# Substitutions in a minibinder against a thioredoxin domain-containing protein

The target is a thioredoxin domain-containing protein from unclassified Caldilineaceae.

Target sequence: MSRPRWQALAAVAALMLMLAACRADAPDEPVPLVAGEEPAQRAEIAPGELPVGHTREGFLYLGSPEAPLVLYEIFNANCPGCGNHHRFRLPALVREHVQSGVIQMVMVDLAISPEWGEQAHFTAWCLGRQVGAQSQWQFWTDLFEGQASWIAEGEAFSLRLADEAGAEASVMQTCIESEAPAAVAELQAIAEERLLPERWSTPVFRIEDRTGRFLASQVGSPSLEAWNRLVEQALAGASW

Starting minibinder sequence: DFRELYKEILEILGYDPENVEVELIKDKDGDKLIKVVAYDDDGNIIENVEYYDEDDENYEEALDYMEDYIEALREALR

Co-folded model of the target and the binder:
């Protein structure tokens, strides 16, 4: 049983193919600006593993670049709500919505200041550059697993994580001091200009469809049931 | 409890520890949630977090996580 709007959309699409080619509703489904920019990252992933890479802007992502939804998490290393999200919500979201191919999850640094834990974000960015996106994703997993250690130890903790991931210390230090601050600032500027809602606190989330159209914004990490409902509602909006 | 933990976070950060609101809510599956919202002194939200209540298997771990965070935060800002 098809939905009435689907039948109307099918009829309109057929008419548009007769009248105009290459319009916004062409059969070629739009891909986010940065989807597919990391095919080498996905080619290195074993069967059953999730794609991991960087968007064109340089944001870390997990999940298929072909997913109908893009979920941006705007976060920082010092935020205890971010820690709660990563520890007690993110594994289920990955299992339910990222592994299924519904969501590509994109990590958006809101990080430039000592109070927001900028050093951790510089380290993560440099680790992705030196070792790769998979290690960068694992870095955030490990940092939030040990967020209290990050808060207590600072750079000693983040650099130890990078060392355990196989990073060369001198290359990391040079990158953190000379390259990462400007690069992370550019990522944050994109977040501030394009992704943040009017009122926010970290973690804050934005859901777009694959064409970049806004579907939803969420301040804070709600219950898993509320996440599932939000994803279902976003999917309904993305379908039409 | 999470109210007292977030009052402590506010105090460490130099804000009024009474800038925290806690609401007991249920989701559609009937799970009980503890919603915590903390504010700075200008009324901006600085934390907006939901925790499952004491019936959840992760409740004590979530408390321990936040207690460890608070102890680390106190030590780091000393």

All structures and outcomes described here are computed predictions, and none rests on a binding measurement.

## Round 1: p.Ala72Tyr

With p.Ala72Tyr, the binder is predicted to bind far worse than the starting design. Ala72, in the binder's second helix, rests against target Ala148, Ile151 and Ala152. With tyrosine there, no reliable complex is obtained. A patch that accommodates a methyl group probably has too little room for an aromatic ring, and alanine is kept.

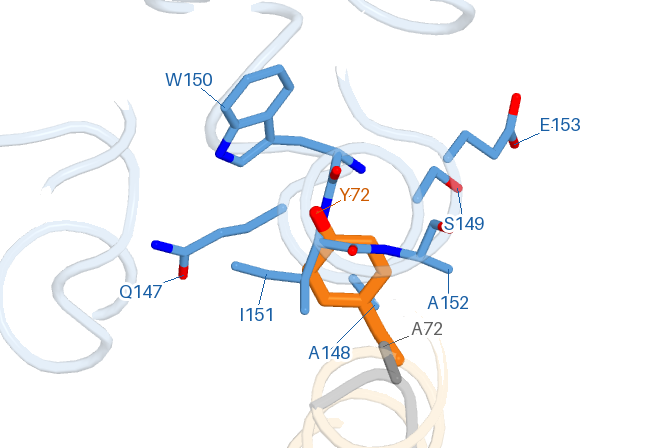
The p.Ala72Tyr substitution overlaid on the earlier pose, with the old side chain in gray, the new one in orange and target residues, including Ala148, Ile151 and Ala152, in blue. These views use one predicted model apiece and draw its polar contacts as dashes; the text goes by what most predictions agree on, which may be fewer bonds.

## Round 2: p.Ala72Glu

The p.Ala72Glu variant is also predicted to bind far worse than the start, which remains the best design so far. Its placement on the target is uncertain, so no new contacts can be assigned. Glutamate brings both length and charge to the nonpolar patch around target Ile151. Since it shares little with tyrosine except being larger than alanine, crowding is the simplest common explanation.

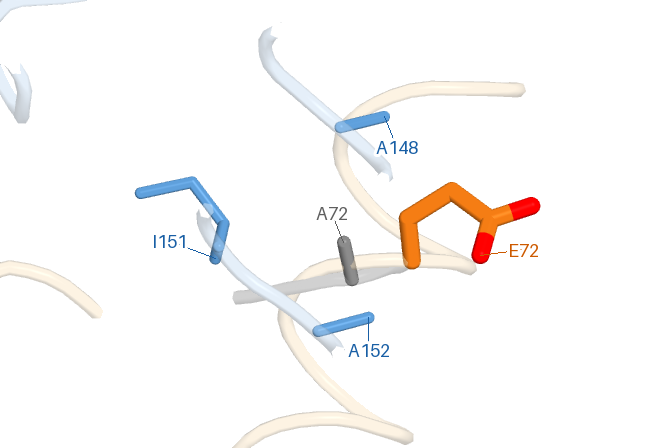
The p.Ala72Glu substitution overlaid on the earlier pose, beside target Ala148, Ile151 and Ala152.

## Round 3: p.Asn48Phe

Introducing p.Asn48Phe gives a design that is predicted to bind better than the start. In the binder's third strand, Asn48 hydrogen-bonds to the backbone of target Val219, whereas Phe48 lies against that valine. Covering nonpolar surface plausibly repays more than an exposed hydrogen bond, for which water competes.

The gain comes even though binder Glu47 loses its hydrogen bond to the backbone of target Gly81, and binder Asp27 and Glu50 leave target Glu225 and Pro222, respectively. Phe48 is carried forward.

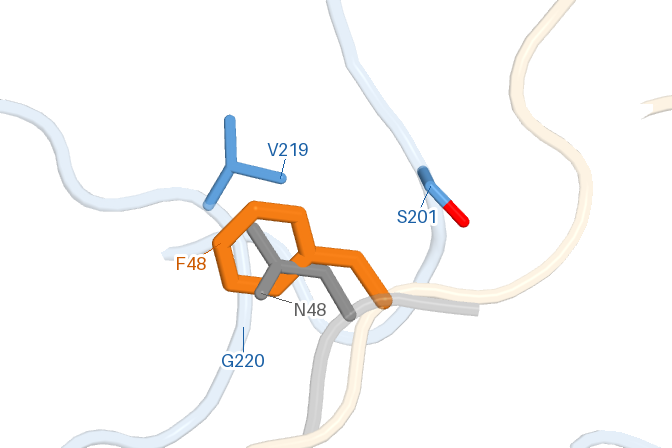
The p.Asn48Phe substitution with target Ser201, Val219 and Gly220.

## Round 4: p.Asp68Leu/p.Tyr69Gly

The pair p.Asp68Leu/p.Tyr69Gly yields a variant predicted to bind far worse than the best design so far, and it is discarded. Both positions lie in the binder's second helix. Residue 68 only grazes target Ala148, whether as aspartate or leucine. Binder Tyr69, by contrast, hydrogen-bonds to the backbone of target Asn78 and sits against Pro80, Gln147 and Ile151, while glycine merely brushes target Ala148 and Ile151.

The binder also moves, breaking the salt bridge from its Glu61 to target Arg87 and loosening the hold of its Tyr65. Removing the ring is the likelier cause, perhaps compounded by glycine's tendency to weaken helices, but the substitutions are not tested separately.

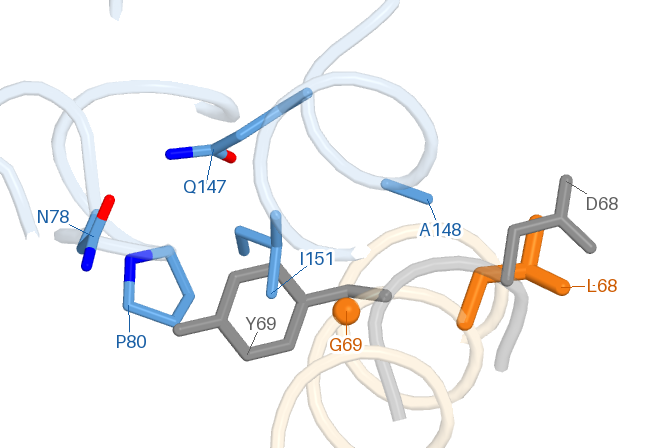
The p.Asp68Leu/p.Tyr69Gly substitutions with target Asn78, Pro80, Gln147, Ala148 and Ile151.

## Round 5: p.Tyr52Met/p.Ala72Gly

With p.Tyr52Met/p.Ala72Gly, the binder is predicted to bind better and becomes the best design so far. Tyr52, in the binder loop after the third strand, contacts target Arg89 and Ser223 and hydrogen-bonds to the backbone of Leu224. Methionine instead settles against target Phe88 and Arg89, where a flexible, nonpolar chain can follow an aromatic face. Binder Gly72 keeps only slight contact with the patch that alanine covered.

As the binder repositions, its Phe48 reaches target Pro80 and its Glu47 meets target Ser201, while its Ala76 leaves target Ile151. Either substitution, or both, could account for the gain, and both are carried forward alongside Phe48.

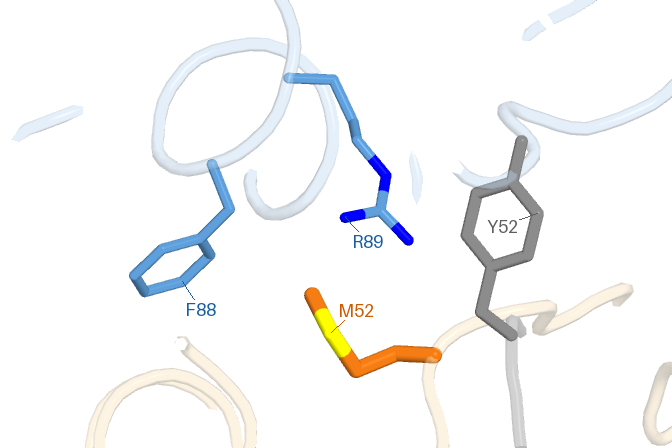
The p.Tyr52Met substitution beside target Phe88 and Arg89, with the earlier binder overlaid on the new pose.

## Round 6: p.Phe48Tyr/p.Gly72Asp

Combining p.Phe48Tyr/p.Gly72Asp makes predicted binding far worse, so neither is kept. Binder Tyr48 retains the phenylalanine's contact with target Pro80 and adds Cys79. Binder Asp72 skims only Ala148 of the target patch near the glycine.

In the altered pose, binder Glu47 gains a backbone hydrogen bond with target Thr202. However, binder Asp42 approaches the like-charged target Glu115, and binder Glu61 loses its salt bridge to target Arg87. Both substitutions add polarity beside nonpolar surface, which may be unfavorable, although this round cannot divide the effect between them.

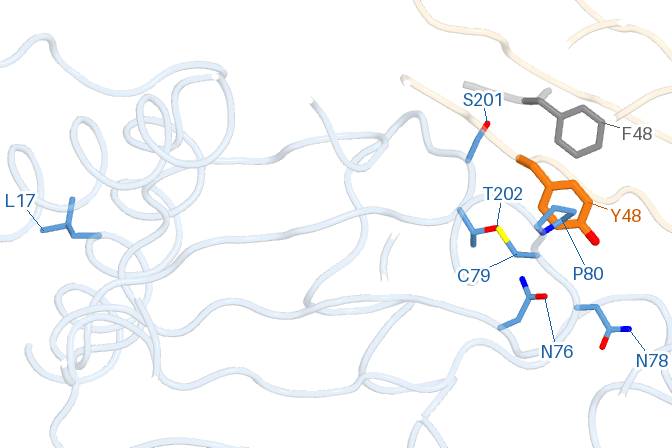
The p.Phe48Tyr substitution among target residues including Cys79, Pro80, Ser201 and Thr202.

## Round 7: p.Lys28Tyr/p.Tyr69Ile

The p.Lys28Tyr/p.Tyr69Ile variant is predicted to bind far worse than the best design so far and is set aside. Binder loop position 28 has no persistent target contact in either form. In a shifted pose, binder Ile69 still meets target Gln147 and Ile151 and adds Ala148, but it lacks tyrosine's contact with Pro80 and hydrogen bond to the Asn78 backbone. Together with round 4, this suggests that the site favors tyrosine's reach and hydroxyl group, though both rounds include a second substitution.

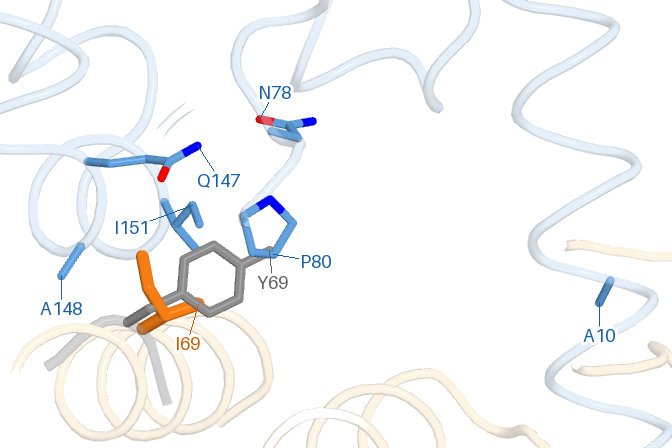
The p.Tyr69Ile substitution with target residues including Asn78, Pro80, Gln147, Ala148 and Ile151.

## Round 8: p.Ile46Val/p.Tyr65Asp

After p.Ile46Val/p.Tyr65Asp, the design is predicted to bind about as well as before, and the pair is not adopted. Position 46, in the binder's third strand, makes no lasting target contact with either side chain. In the second helix, binder Tyr65 lies against target Gly83, Arg87 and Phe88 and hydrogen-bonds to Gln147 and the Phe144 backbone. Aspartate contacts only target Arg87, forming a salt bridge as binder Glu61 gives up its own.

The binder shifts, bringing both its Glu47 and its Lys35 near target Arg199, the former attracted and the latter repelled. The new salt bridges may offset the loss of the ring.

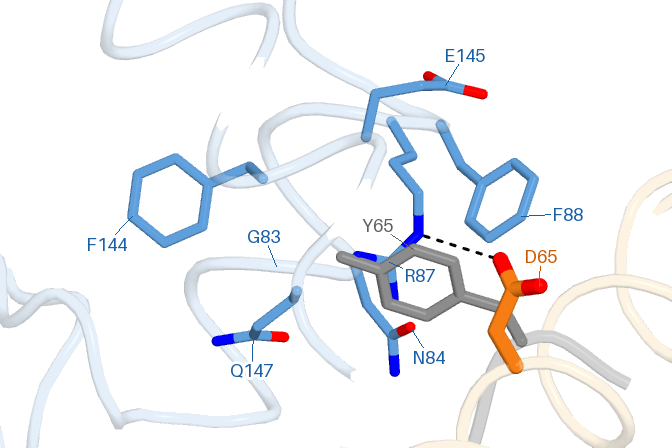
The p.Tyr65Asp substitution with target residues including Gly83, Arg87, Phe88, Phe144 and Gln147.

## Round 9: p.Leu13Met

A binder carrying p.Leu13Met is predicted to bind far worse, so leucine stays. Neither side chain at this position in the first helix engages the target steadily. Nevertheless, the pose changes: binder Ile9 and Phe48 leave target Pro80, binder Glu47 no longer rests on target Ser201, and binder Tyr51 meets target Asn84. Altered packing within the binder is possible, but the contacts at position 13 do not explain the result.

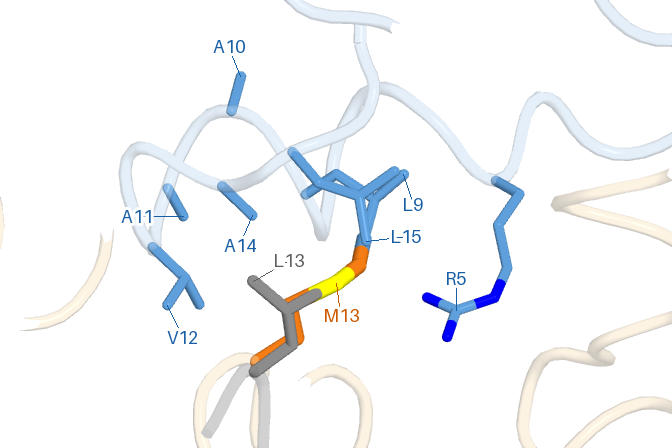
The p.Leu13Met substitution with target residues including Leu9, Val12 and Leu15.

## Round 10: p.Asn44Val/p.Asp56Glu

The p.Asn44Val/p.Asp56Glu design is predicted to bind far worse than the best design so far and is dropped. Before the change, Asn44 in the binder's third strand has no stable target partner, while loop residue Asp56 forms a salt bridge with target Arg89. The variant cannot be placed reliably. Glutamate preserves the charge, so its extra length may spoil the geometry, but an effect of valine on the strand is also possible.

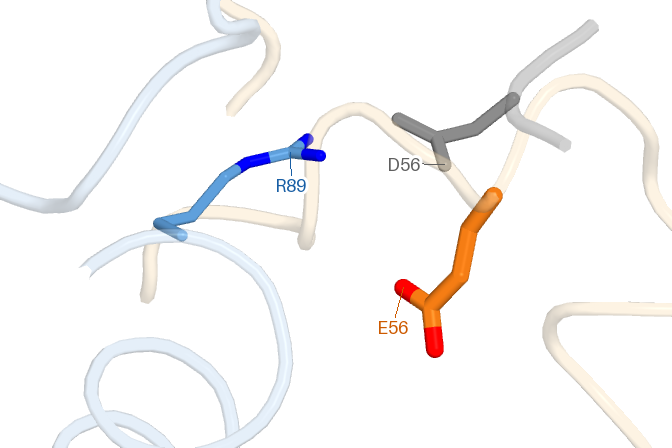
The p.Asp56Glu substitution overlaid on the earlier pose, beside target Arg89.

## Round 11: p.Tyr6Trp/p.Glu47Gln

With p.Tyr6Trp/p.Glu47Gln, the binder is predicted to bind worse, and the best design so far is unchanged. Tyr6, in the binder's first helix, lightly brushes target Pro80, Gly81 and Asn84, whereas tryptophan sits firmly against Pro80. Binder Glu47 contacts and hydrogen-bonds to target Ser201, but glutamine only skims target Leu19, Arg199 and Ser201.

As the pose moves, binder Ile9 and Phe48 both lose target Pro80. The larger ring may displace them, or the lost hydrogen bond may matter more; the pair leaves this open.

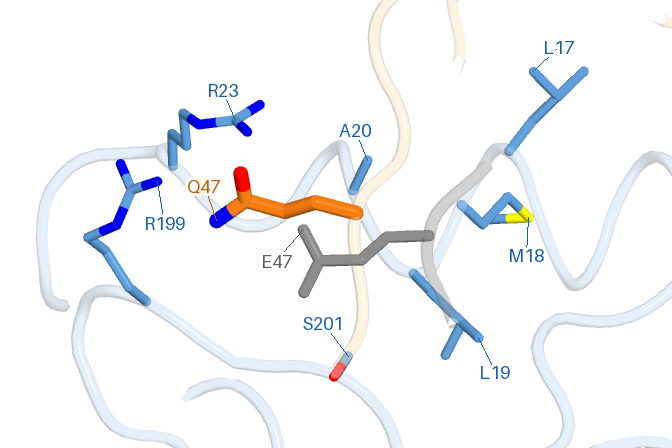
The p.Glu47Gln substitution with target residues including Leu19, Arg199 and Ser201.

## Round 12: p.Ile9Val

The substitution p.Ile9Val leaves predicted binding essentially unchanged, and isoleucine is retained. Ile9, in the binder's first helix, touches target Pro80, which the shorter valine no longer reaches consistently. The binder shifts, separating its Phe48 from target Pro80 and its Met52 from target Arg89. Meanwhile, binder Glu47 trades packing against target Ser201 for a salt bridge with Arg199. That bridge also appears in round 8 and may be compensating in both cases.

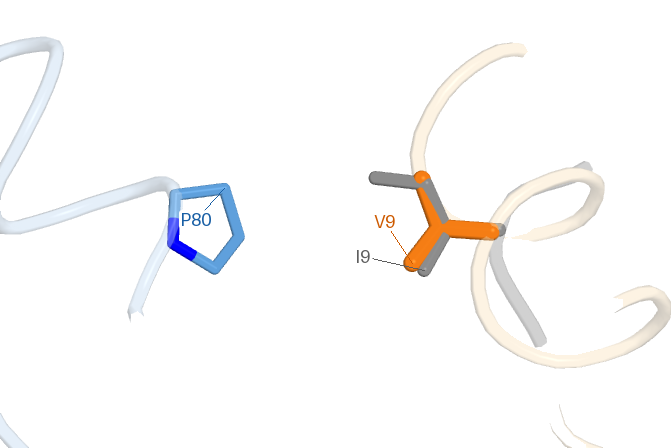
The p.Ile9Val substitution beside target Pro80.

## Round 13: p.Asp40Gln/p.Tyr51Gln

The variant with p.Asp40Gln/p.Tyr51Gln is predicted to bind far worse and is not kept. Position 40, in the binder's second strand, has no sustained target contact before or after. Binder loop residue Tyr51 hydrogen-bonds to target Gln218 and lies along Gly220, Ser221 and Pro222. Glutamine preserves all of this except the Gly220 contact.

Elsewhere, binder Tyr65 gains target Glu145, but binder Lys35 nears the like-charged target Arg199 and the salt bridge to target Arg87 breaks. A flat ring may cover this target loop better than an amide, although a contribution from position 40 cannot be excluded.

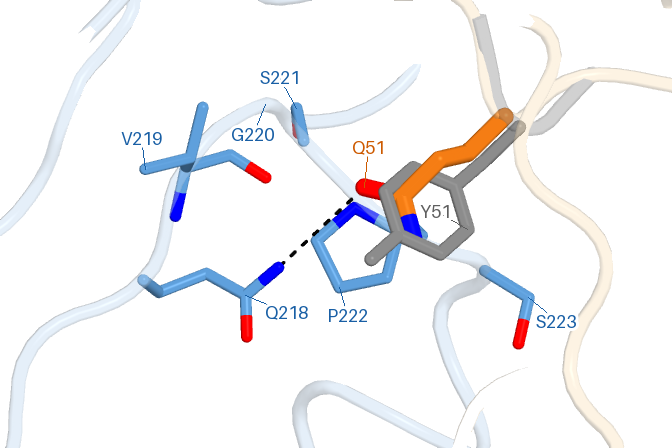
The p.Tyr51Gln substitution with target residues Gln218 through Ser223.

## Round 14: p.Phe48Tyr

On its own, p.Phe48Tyr gives a design predicted to bind far worse, so phenylalanine remains. Binder Phe48 rests on target Pro80, whereas Tyr48 lies against target Val219 and hydrogen-bonds through its backbone to Ser201. The displaced binder gains a salt bridge from its Asp29 to target Arg229, but its Ile9, Glu47 and Val49 lose their packing against target Pro80, Ser201 and Val219, respectively.

The added hydroxyl is thus sufficient for a large predicted loss, without the Asp72 of round 6. Since phenylalanine also outperforms asparagine, this site appears to prefer a wholly nonpolar side chain.

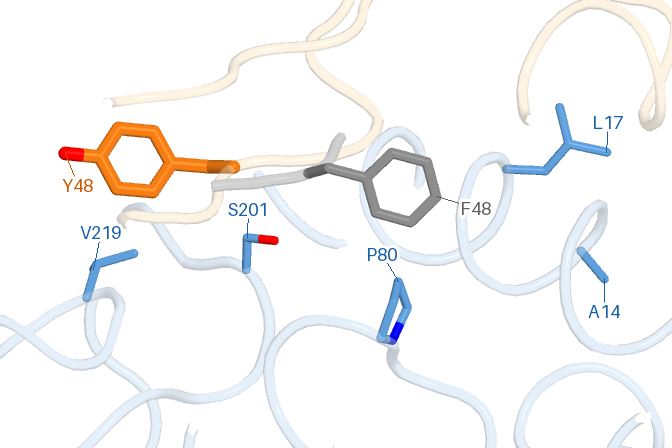
The p.Phe48Tyr substitution with target residues including Pro80, Ser201 and Val219.

## Round 15: p.Leu73Lys/p.Glu75Pro

Following p.Leu73Lys/p.Glu75Pro, the binder is predicted to bind far worse, and both substitutions are discarded. Near the end of its second helix, Leu73 contacts target Ile151 and Glu75 contacts target Ala152. No dependable arrangement emerges for the variant. Lysine would put a charge against nonpolar surface, and proline lacks the backbone amide hydrogen that helps hold a helix together, so either could be responsible.

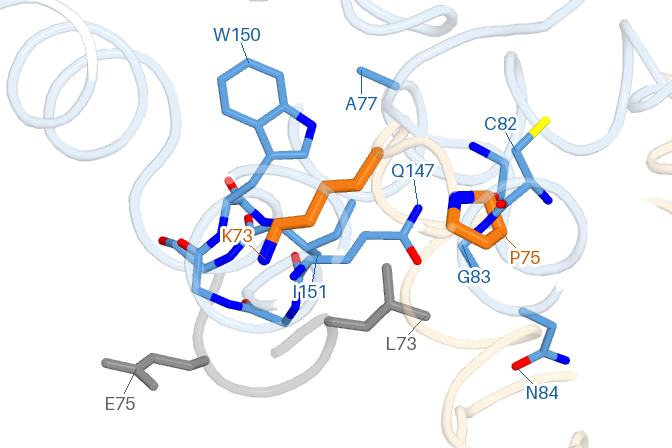
The p.Leu73Lys/p.Glu75Pro substitutions overlaid on the earlier pose, with target residues including Ile151 and Ala152.

## The final design

The best design overall comes from round 5 and carries p.Asn48Phe/p.Tyr52Met/p.Ala72Gly. It is predicted to bind far better than the start, and its interface is modelled with confidence.

Final sequence: DFRELYKEILEILGYDPENVEVELIKDKDGDKLIKVVAYDDDGNIIEFVEYMDEDDENYEEALDYMEDYIEGLREALR

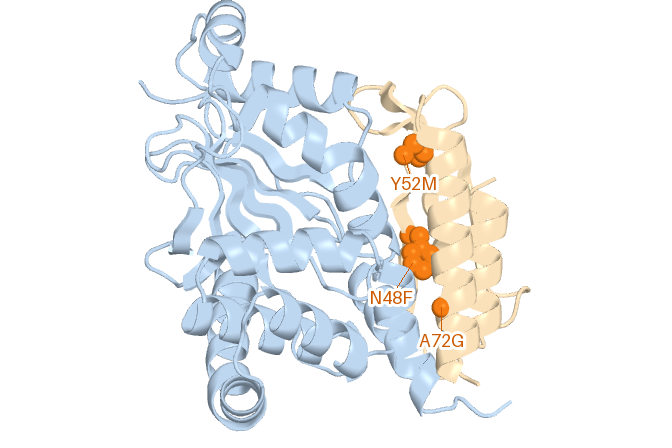
The final complex, with the target in pale blue, the binder in pale orange and the side chains that differ from the start as orange spheres.

## What this target wants from a binder

The predictions favor nonpolar cover over target Pro80, Phe88 and Ile151. Binder Ile9, Phe48, Met66 and Tyr69 gather around the proline; Met52, Ala62 and Tyr65 meet the phenylalanine; and Tyr69 and Leu73 cover the isoleucine. The clearest preferences on the binder are phenylalanine at 48 and a small residue, alanine or glycine, at 72. Support for Tyr51, Met52, Tyr69 and Leu73 comes only from paired substitutions.

Polar contacts complete the modelled interface. Binder Asp31, Asp56 and Glu61 pair with target Arg229, Arg89 and Arg87, respectively, and binder Glu47 hydrogen-bonds to target Ser201, so acidic side chains appear to suit these positions. There is some latitude on the binder for valine at 9 and, alongside Val46, for aspartate at 65.

The predictions disfavor large or charged residues at binder position 72, tyrosine at 48 and methionine at 13, even though the last has no steady target contact. Less certainly, they also argue against removing the ring at 51 or 69 and against placing lysine at 73 or proline at 75.